The target is uL22, a protein of the large ribosomal subunit of Bdellovibrio bacteriovorus. Its binding site spans helices and adjoining loops, where acidic side chains lie beside small hydrophobic patches.

Target sequence: MEVKASLKYARVGAQKARLVADLVRGKDVNEAVKTLTFLNKKTAGMVKKLIESAVANAEYKKVMDVDSLYVKAIWVDQGPVLKRFRPRAQGRAFGVRKKTSHINVVLEEK

Starting nanobody: QVQLQESGGGLVQAGGSLRLSCAASGRTDSARAMGWFRQAPGKEREFVAAVRLVLPGPYYADSVKGRFTISRDNAKNTVFLQMNSLKPEDTAVYYCAGIRPRRRDFSESRVLYWGKGTQVTVSS

Here is the predicted structure of the unmutated complex.
Amino acid sequence: MEVKASLKYARVGAQKARLVADLVRGKDVNEAVKTLTFLNKKTAGMVKKLIESAVANAEYKKVMDVDSLYVKAIWVDQGPVLKRFRPRAQGRAFGVRKKTSHINVVLEEK
Amino acid sequence: QVQLQESGGGLVQAGGSLRLSCAASGRTDSARAMGWFRQAPGKEREFVAAVRLVLPGPYYADSVKGRFTISRDNAKNTVFLQMNSLKPEDTAVYYCAGIRPRRRDFSESRVLYWGKGTQVTVSS
């Protein structure tokens, strides 16, 4: 039995997000959340909240044992790159690139 | 080994409040929750409340919902039970416990280690 969650348009590049995802793939959700909590990184907080939302969905359904869940799959898709130009003050506007990604998680009962 | 030290018990009049503390020392990483059980004279020990150590969710027995609040100080490995609106039927020895729940089972069969207990007496 599986539960899924996604974070679409996360303000983080896919490569950076994949490094965090790799740390928790295959782990029991208690260990995954603990690992992400000790990482003092914004991206780890995003993945932690995503996993917690998937656990909450499993809890709501009441057919899953949330104390037995593990990270069956976690992957990152590249999202759009947002381009912005700042108004000129004394020169031409600069392009600003904001990378996004989509983080996906599947939890399963062991 | 894990040692659990309860404190905060005592005598209180009905309607009053007490706050129990449980400090854990030693390796506590085998438990996934910590909580409280109680045993009144002549009765079996019963679950009162628990809080998960990593995942969210306090859990309460129906008899104490709305009156008791469990909380945790992560920095000090301490769990607290705030007991309000106490009734004479809350009189019992209260035990701190380390629990590894399964399928929301917080019963005594899931307890890994016990504290020594602290007496709570509620007079009318």
């Amino acid at each position: 039995m599986e539960v899924k969650a996604s974070l679409k348009y996360a303000r983080v590049g896919a490569q950076k997000a994949r490094l965090v995802a790799d740390l928790v793939r295959g782990k029991d959700v208690n260990e995954a959340v603990k690992t992400l909590t000790f990482l003092n990184k914004k991206t780890a907080g995003m993945v932690k909240k995503l996993i917690e939302s998937a656990v909450a969905n499993a809890e709501y359904k009441k057919v899953m044992d949330v104390d037995s869940l593990y990270v069956k799959a976690i992957w990152v898709d590249q999202g759009p790159v947002l381009k912005r130009f700042r108004p000129r003050a004394q020169g031409r506007a600069f392009g600003v690139r904001k990378k996004t990604s989509h983080i996906n998680v599947v939890l399963e009962e062991k | 080994q894990v040692q659990l030290q309860e404190s905060g018990g005592g005598l209180v009049q009905a309607g009053g409040s007490l706050r129990l503390s449980c400090a854990a020392s030693g390796r506590t990483d085998s438990a996934r929750a910590m909580g409280w059980f109680r045993q009144a004279p002549g009765k079996e020990r019963e679950f009162v409340a628990a809080v998960r150590l990593v995942l969210p969710g306090p859990y309460y027995a129906d008899s104490v919902k709305g009156r008791f609040t469990i909380s945790r100080d992560n920095a000090k490995n301490t769990v607290f039970l705030q007991m309000n609106s106490l009734k004479p039927e809350d009189t019992a020895v209260y035990y701190c416990a380390g629990i590894r729940p399964r399928r929301r089972d917080f019963s005594e069969s899931r307890v890994l280690y016990w504290g020594k207990g602290t007496q709570v007496t509620v007079s009318s």

Residues are numbered sequentially along each chain, without an antibody numbering scheme. All structures were computer models, and the effects on binding were predicted from those interfaces rather than measured.

Initially, the binder's Arg32 (CDR1), Arg52 (CDR2) and Arg104 (CDR3) formed salt bridges with the target's Asp28, Asp67 and Glu59, respectively. Its Val54 and Leu55 lay against the helical surface. Each variant was compared with the incumbent, the best design up to that point.

## Variant 1: Y59G, R102F, R103K, R104I

These substitutions in CDR2 and CDR3 were together predicted to be very harmful. The binder's Tyr59 and Arg104 had bonded to the target's Glu59, while Arg103 engaged Asp65 and Arg102 only grazed it. Glycine and isoleucine cannot supply those side-chain bonds, but the variant had no reliable modelled pose, and no single change could be blamed.

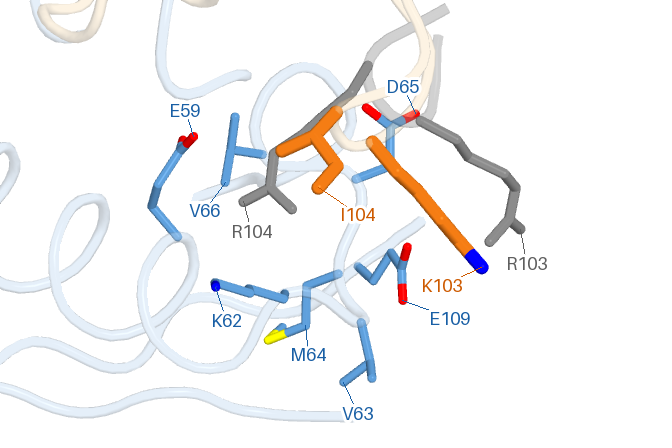
R103K and R104I near the target's Glu59, Met64 and Asp65, with old side chains gray, new ones orange and target residues blue. Dashes in these pictures mark polar contacts in a single prediction; the discussion ignores those that don't recur across predictions.

## Variant 2: R104Y

This CDR3 substitution was predicted to be harmless, though no improvement. Tyrosine traded the salt bridge with the target's Glu59 for a hydrogen bond to the Met64 backbone, and the binder's Arg103 paired with the target's Glu109. The gains apparently offset the loss, and the starting design remained the incumbent.

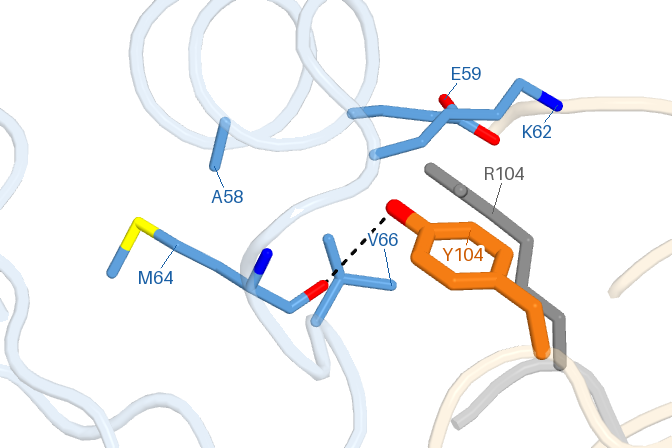
R104Y beside the target's Glu59, Lys62 and Met64.

## Variant 3: R103N

Asparagine at this CDR3 position came out ahead in the prediction and was carried forward. Like arginine, it rested against the target's Asp65 and hydrogen-bonded to it through the backbone. The unchanged contacts did not explain the gain.

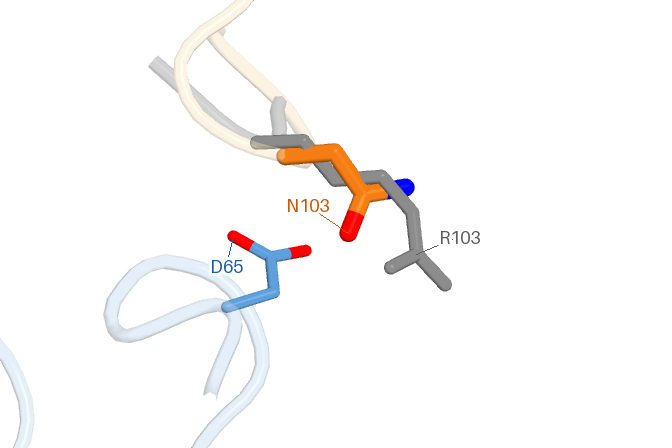
R103N next to the target's Asp65.

## Variant 4: N103S

Serine in the same place was predicted to be harmful. It kept the contacts with the target's Asp65, but the binder's Arg104 lost a hydrogen bond that it made to the target's Met64 backbone in the incumbent. Position 103 may therefore influence how its neighbour sits.

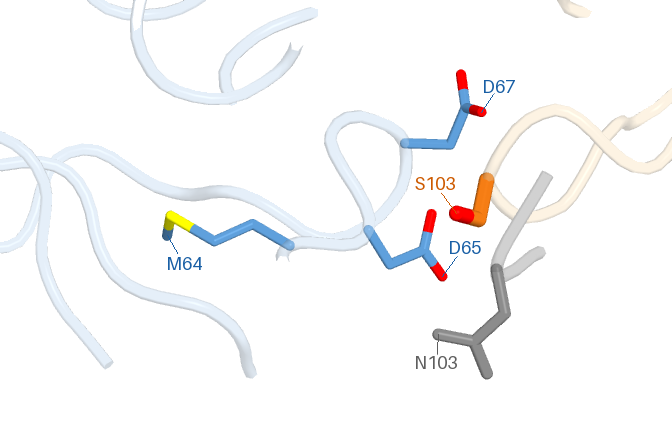
N103S with the target's Met64, Asp65 and Asp67.

## Variant 5: R52N

This CDR2 variant fell far behind in the prediction. In the incumbent, the binder's Arg52 bridged the target's Glu59 and Asp67; with asparagine, no dependable pose emerged. A short, neutral side chain probably replaced neither the charge nor the bulk of arginine.

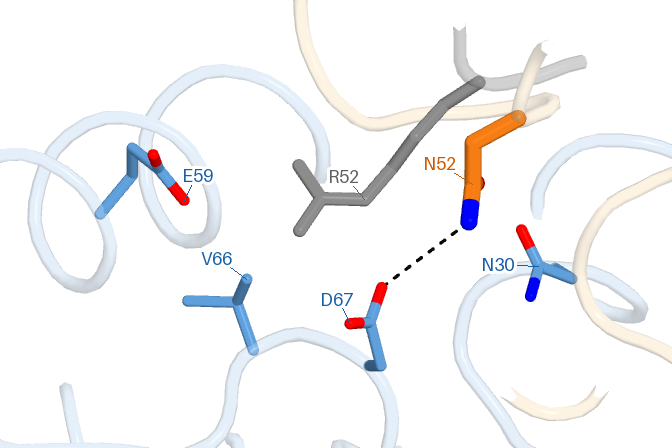
R52N among the target's Glu59, Val66 and Asp67.

## Variant 6: A33L

Enlarging this CDR1 residue was predicted to be helpful, giving a new incumbent. Neither alanine nor leucine touched the target consistently, so the effect was probably indirect, through the seating of the loops. The binder's Arg32 gained a salt bridge to the target's Asp67, while Leu55 and Pro56 settled against the target's Val33 and Glu52. In exchange, the binder's Asn103 stopped packing against Asp65, and Arg104 lost its bonds to Glu59 and Met64.

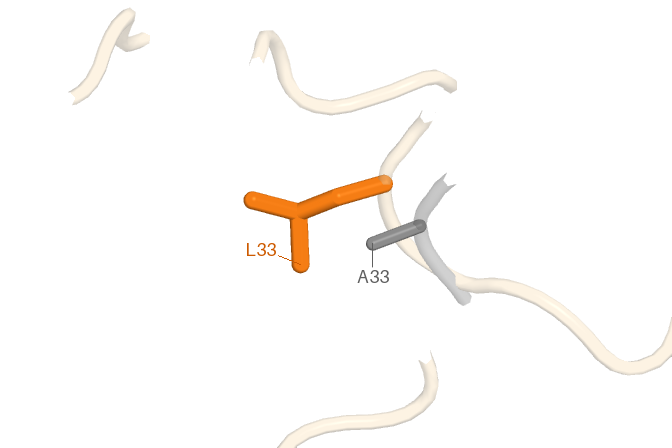
A33L, with no target residue close enough to be drawn.

## Variant 7: R32L, L55I, Y59M, R104N

This set, spanning all three CDRs, came out far behind in the prediction. The binder's Leu32 still touched the target's Asn30 but could not form arginine's salt bridges to Asp28 and Asp67. Ile55 kept the target's Val33 and reached Val29, but left Asn30 and Val55. Met59 lacked tyrosine's hydrogen bond to the target's Glu59, and Asn104 lay against Asp65 instead of bonding to the Lys62 backbone. The loss of polar bonds was a plausible cause, though no substitution was isolated.

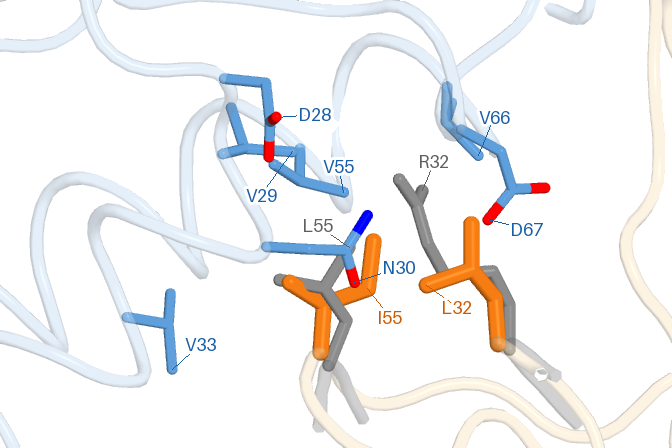
L55I and R32L near the target's Asp28, Asn30, Val33, Val55 and Asp67.

## Variant 8: G57L

Adding a side chain here in CDR2 was predicted to be harmful. Glycine had made no lasting contact, whereas leucine leaned on the target's Glu59. The binder's Arg52 gained contact with the target's Val66 and Arg104 regained its Glu59 salt bridge, but Pro56 left the target's Glu52. The loop, as it then stood, may have had to shift to fit the leucine.

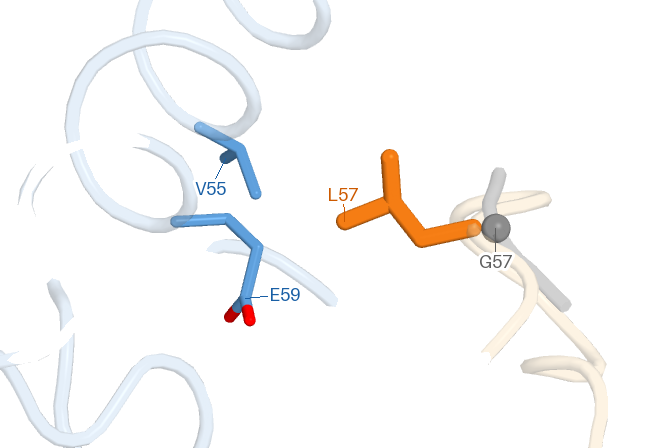
G57L beside the target's Val55 and Glu59.

## Variant 9: V54I, P56G, P101A, N103R

The prediction put this combination of CDR2 and CDR3 changes far behind. The binder's Val54 had nestled among the target's Asn30, Val33 and Lys34, with Pro56 against Glu52, Pro101 against Asp67 and Asn103 bonded to Asp65. The variant yielded no trustworthy pose. Removing prolines may have loosened both loops, but the individual effects could not be separated.

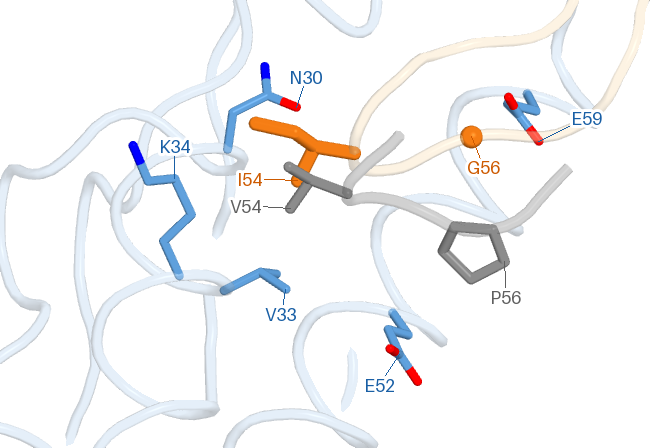
V54I and P56G near the target's Asn30, Val33, Lys34 and Glu52.

## Variant 10: N103G

Glycine at this CDR3 position was predicted to be very harmful. The backbone hydrogen bond to the target's Asp65 gave way to a glancing touch on Met64 and Asp65. The binder's Pro101 left the target's Asp67, Arg32 lost its salt bridge there, and Arg104 lost its bond to the Lys62 backbone. Even a backbone contact can depend on a side chain, perhaps because glycine lets the loop wander.

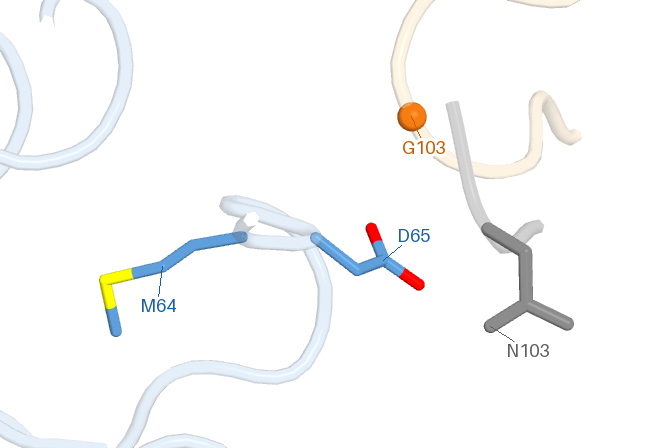
N103G next to the target's Met64 and Asp65.

## Variant 11: P101A

On its own, this CDR3 substitution came out far behind in the prediction. Proline had sat against the target's Asp67, which alanine only brushed. The binder's Arg32 lost its salt bridge to Asp67, and Arg104 left the target's Lys62, though it regained Glu59. The proline ring probably supplied both a contact surface and a restraint on the loop.

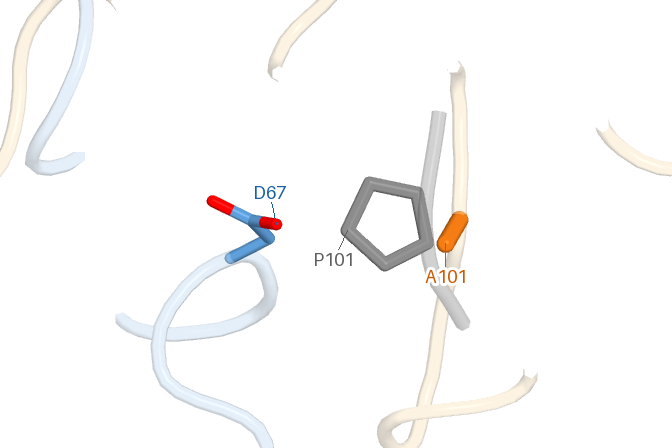
P101A beside the target's Asp67.

## Variant 12: P101K

Lysine at that position was likewise predicted to be very harmful. It touched the target's Asp67 and hydrogen-bonded to Ser68, while the binder's Arg102 gained a backbone bond to Asp67. However, the binder's Arg32, Asn103 and Arg104 lost their bonds to Asp67, Asp65 and Lys62, respectively. As with alanine, losing proline's shape seemed to unsettle the surrounding contacts.

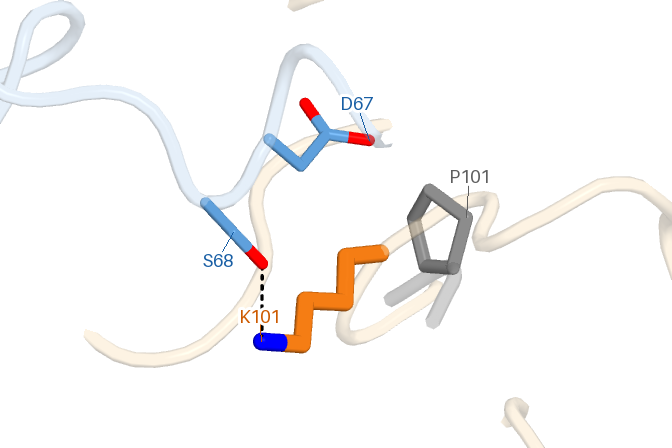
P101K with the target's Asp67 and Ser68.

## Variant 13: V54L

This conservative CDR2 change came out behind in the prediction. Leucine kept valine's contacts with the target's Asn30 and Lys34 but lost Val33. The compact valine, branched close to the backbone, probably fitted this helical surface better.

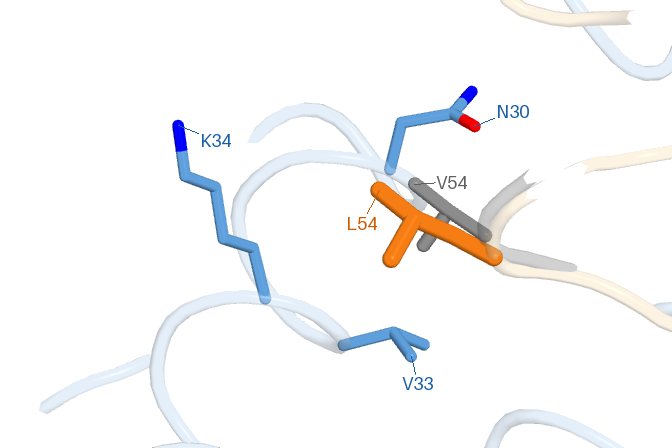
V54L against the target's Asn30, Val33 and Lys34.

## Variant 14: N103H

Histidine in this CDR3 position was predicted to be very harmful. It kept the backbone bond to the target's Asp65 and added packing there, yet the binder's Arg32 lost its Asp67 salt bridge and Arg104 its bond to the Lys62 backbone. As with serine and glycine, the damage appeared to spread to other residues.

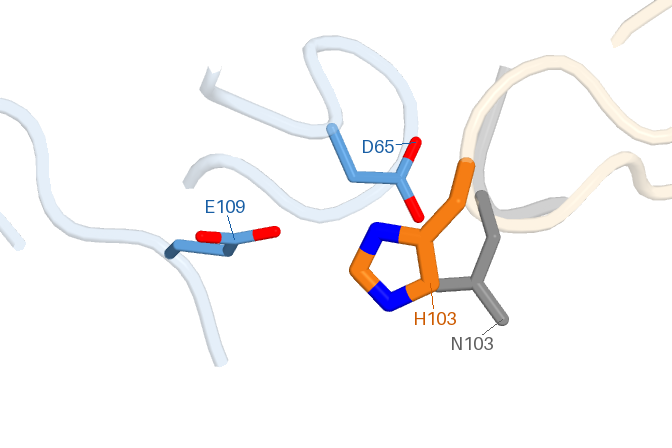
N103H near the target's Asp65 and Glu109.

## Variant 15: T28I, R52Y, G57L, P58A

Together, these CDR1 and CDR2 substitutions were predicted to be helpful, and the variant became the incumbent. The binder's Tyr52 gave up arginine's salt bridges to the target's Glu59 and Asp67 and lay against Val66. Leu57, replacing a glycine without steady contacts, covered Glu59 and Val66. Binder positions 28 and 58 made no lasting contact before or after.

Elsewhere, the binder's Arg100 paired with the target's Asp67, Arg104 paired with Glu59, and Leu55 reached Val29. Other arginines thus served the acidic residues while CDR2 covered a hydrophobic patch. Since G57L alone had been unfavorable in the prediction, its effect evidently depended on the accompanying changes.

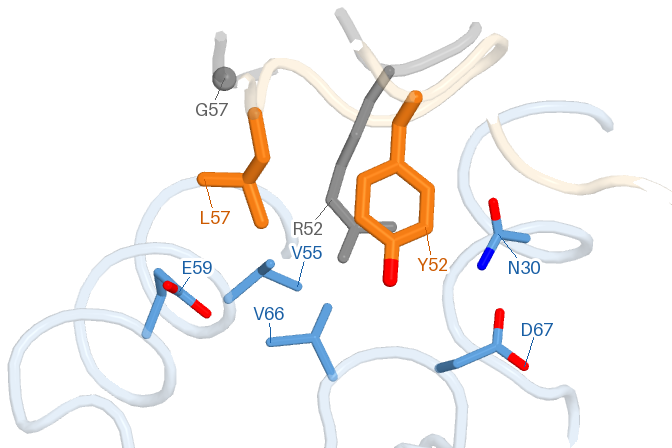
R52Y and G57L around the target's Glu59, Val66 and Asp67.

## Variant 16: L57G

Restoring glycine in CDR2 put the design far behind in the prediction. Leucine's packing against the target's Glu59 and Val66 vanished. The binder's Tyr52 gained a hydrogen bond to the target's Asp67, but Arg100 lost its salt bridge there, and Arg104 came away from Val63 and Met64. This reversal showed that Leu57 mattered in its new surroundings.

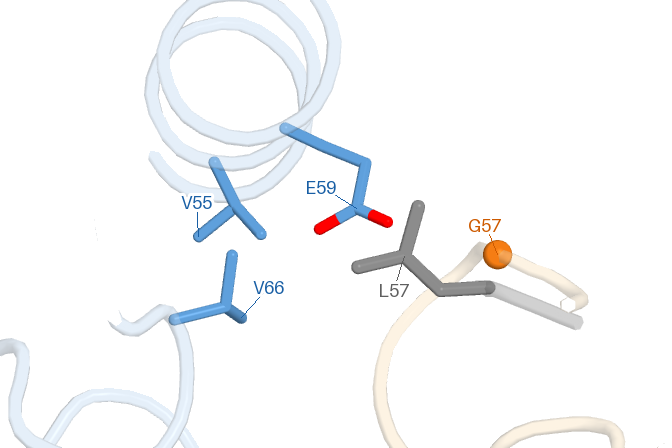
L57G beside the target's Val55, Glu59 and Val66.

## Variant 17: R32Y

This CDR1 substitution was predicted to be very harmful. Tyrosine touched the target's Asn30 and Asp67 but lacked arginine's salt bridges to Asp28 and Asp67. The binder's Tyr52 moved from the target's Val66 to Asp67, and Leu55 left Val29 and Asn30. Bulk apparently could not replace positive charge between these aspartates.

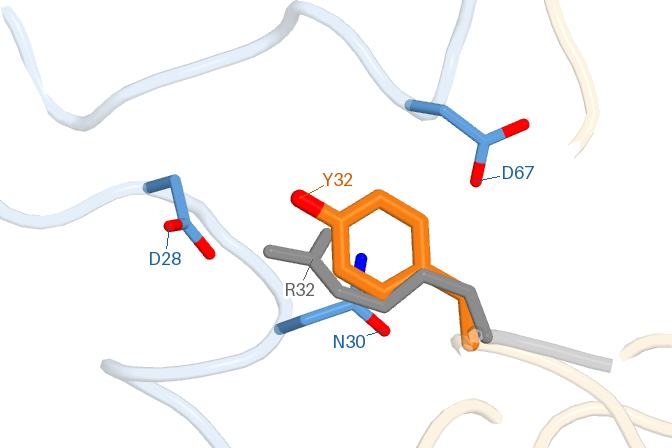
R32Y among the target's Asp28, Asn30 and Asp67.

## The final design and what the target wants

Variant 15 was the best overall, carrying T28I, A33L, R52Y, G57L, P58A and R103N. It came out far ahead of the start in the prediction, with a confidently modelled interface.

Final nanobody: QVQLQESGGGLVQAGGSLRLSCAASGRIDSARLMGWFRQAPGKEREFVAAVYLVLPLAYYADSVKGRFTISRDNAKNTVFLQMNSLKPEDTAVYYCAGIRPRNRDFSESRVLYWGKGTQVTVSS

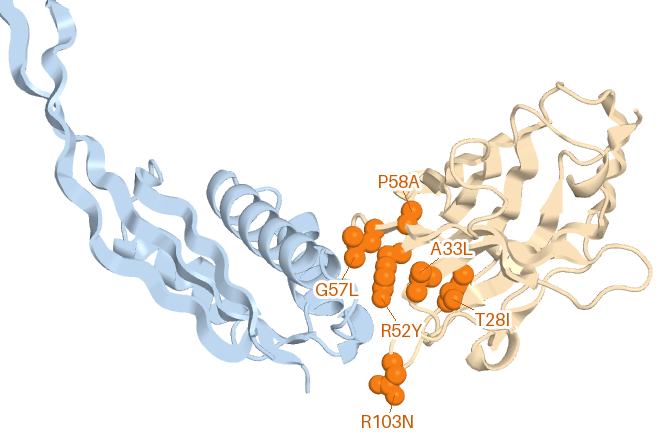
The whole final complex, with the target pale blue, the binder pale orange and the side chains that differ from the start as orange spheres.

The predictions favored positive charge facing the target's acidic residues: the binder's Arg32 between Asp28 and Asp67, supported by Arg100 at Asp67. The binder's Tyr59 and Arg104 bonded to the target's Glu59, although tyrosine was tolerated at 104 in the starting design.

In CDR2, they favored closely fitted hydrophobic side chains: Val54 and Leu55 on the helix bearing the target's Val29, Asn30 and Val33, and Tyr52 with Leu57 over its Val66. Leu57 was favored only alongside its accompanying substitutions. The binder's Pro101 and Asn103 seemed to hold CDR3 against the target's Asp67 and Asp65, while its Leu33 helped without steady contact.

The predictions argued against removing the charge at binder position 32, shortening 52 to asparagine, enlarging Val54 to leucine, or replacing Pro101 or Asn103. They also disfavored substitutions that gained a local contact at the cost of the surrounding bonds.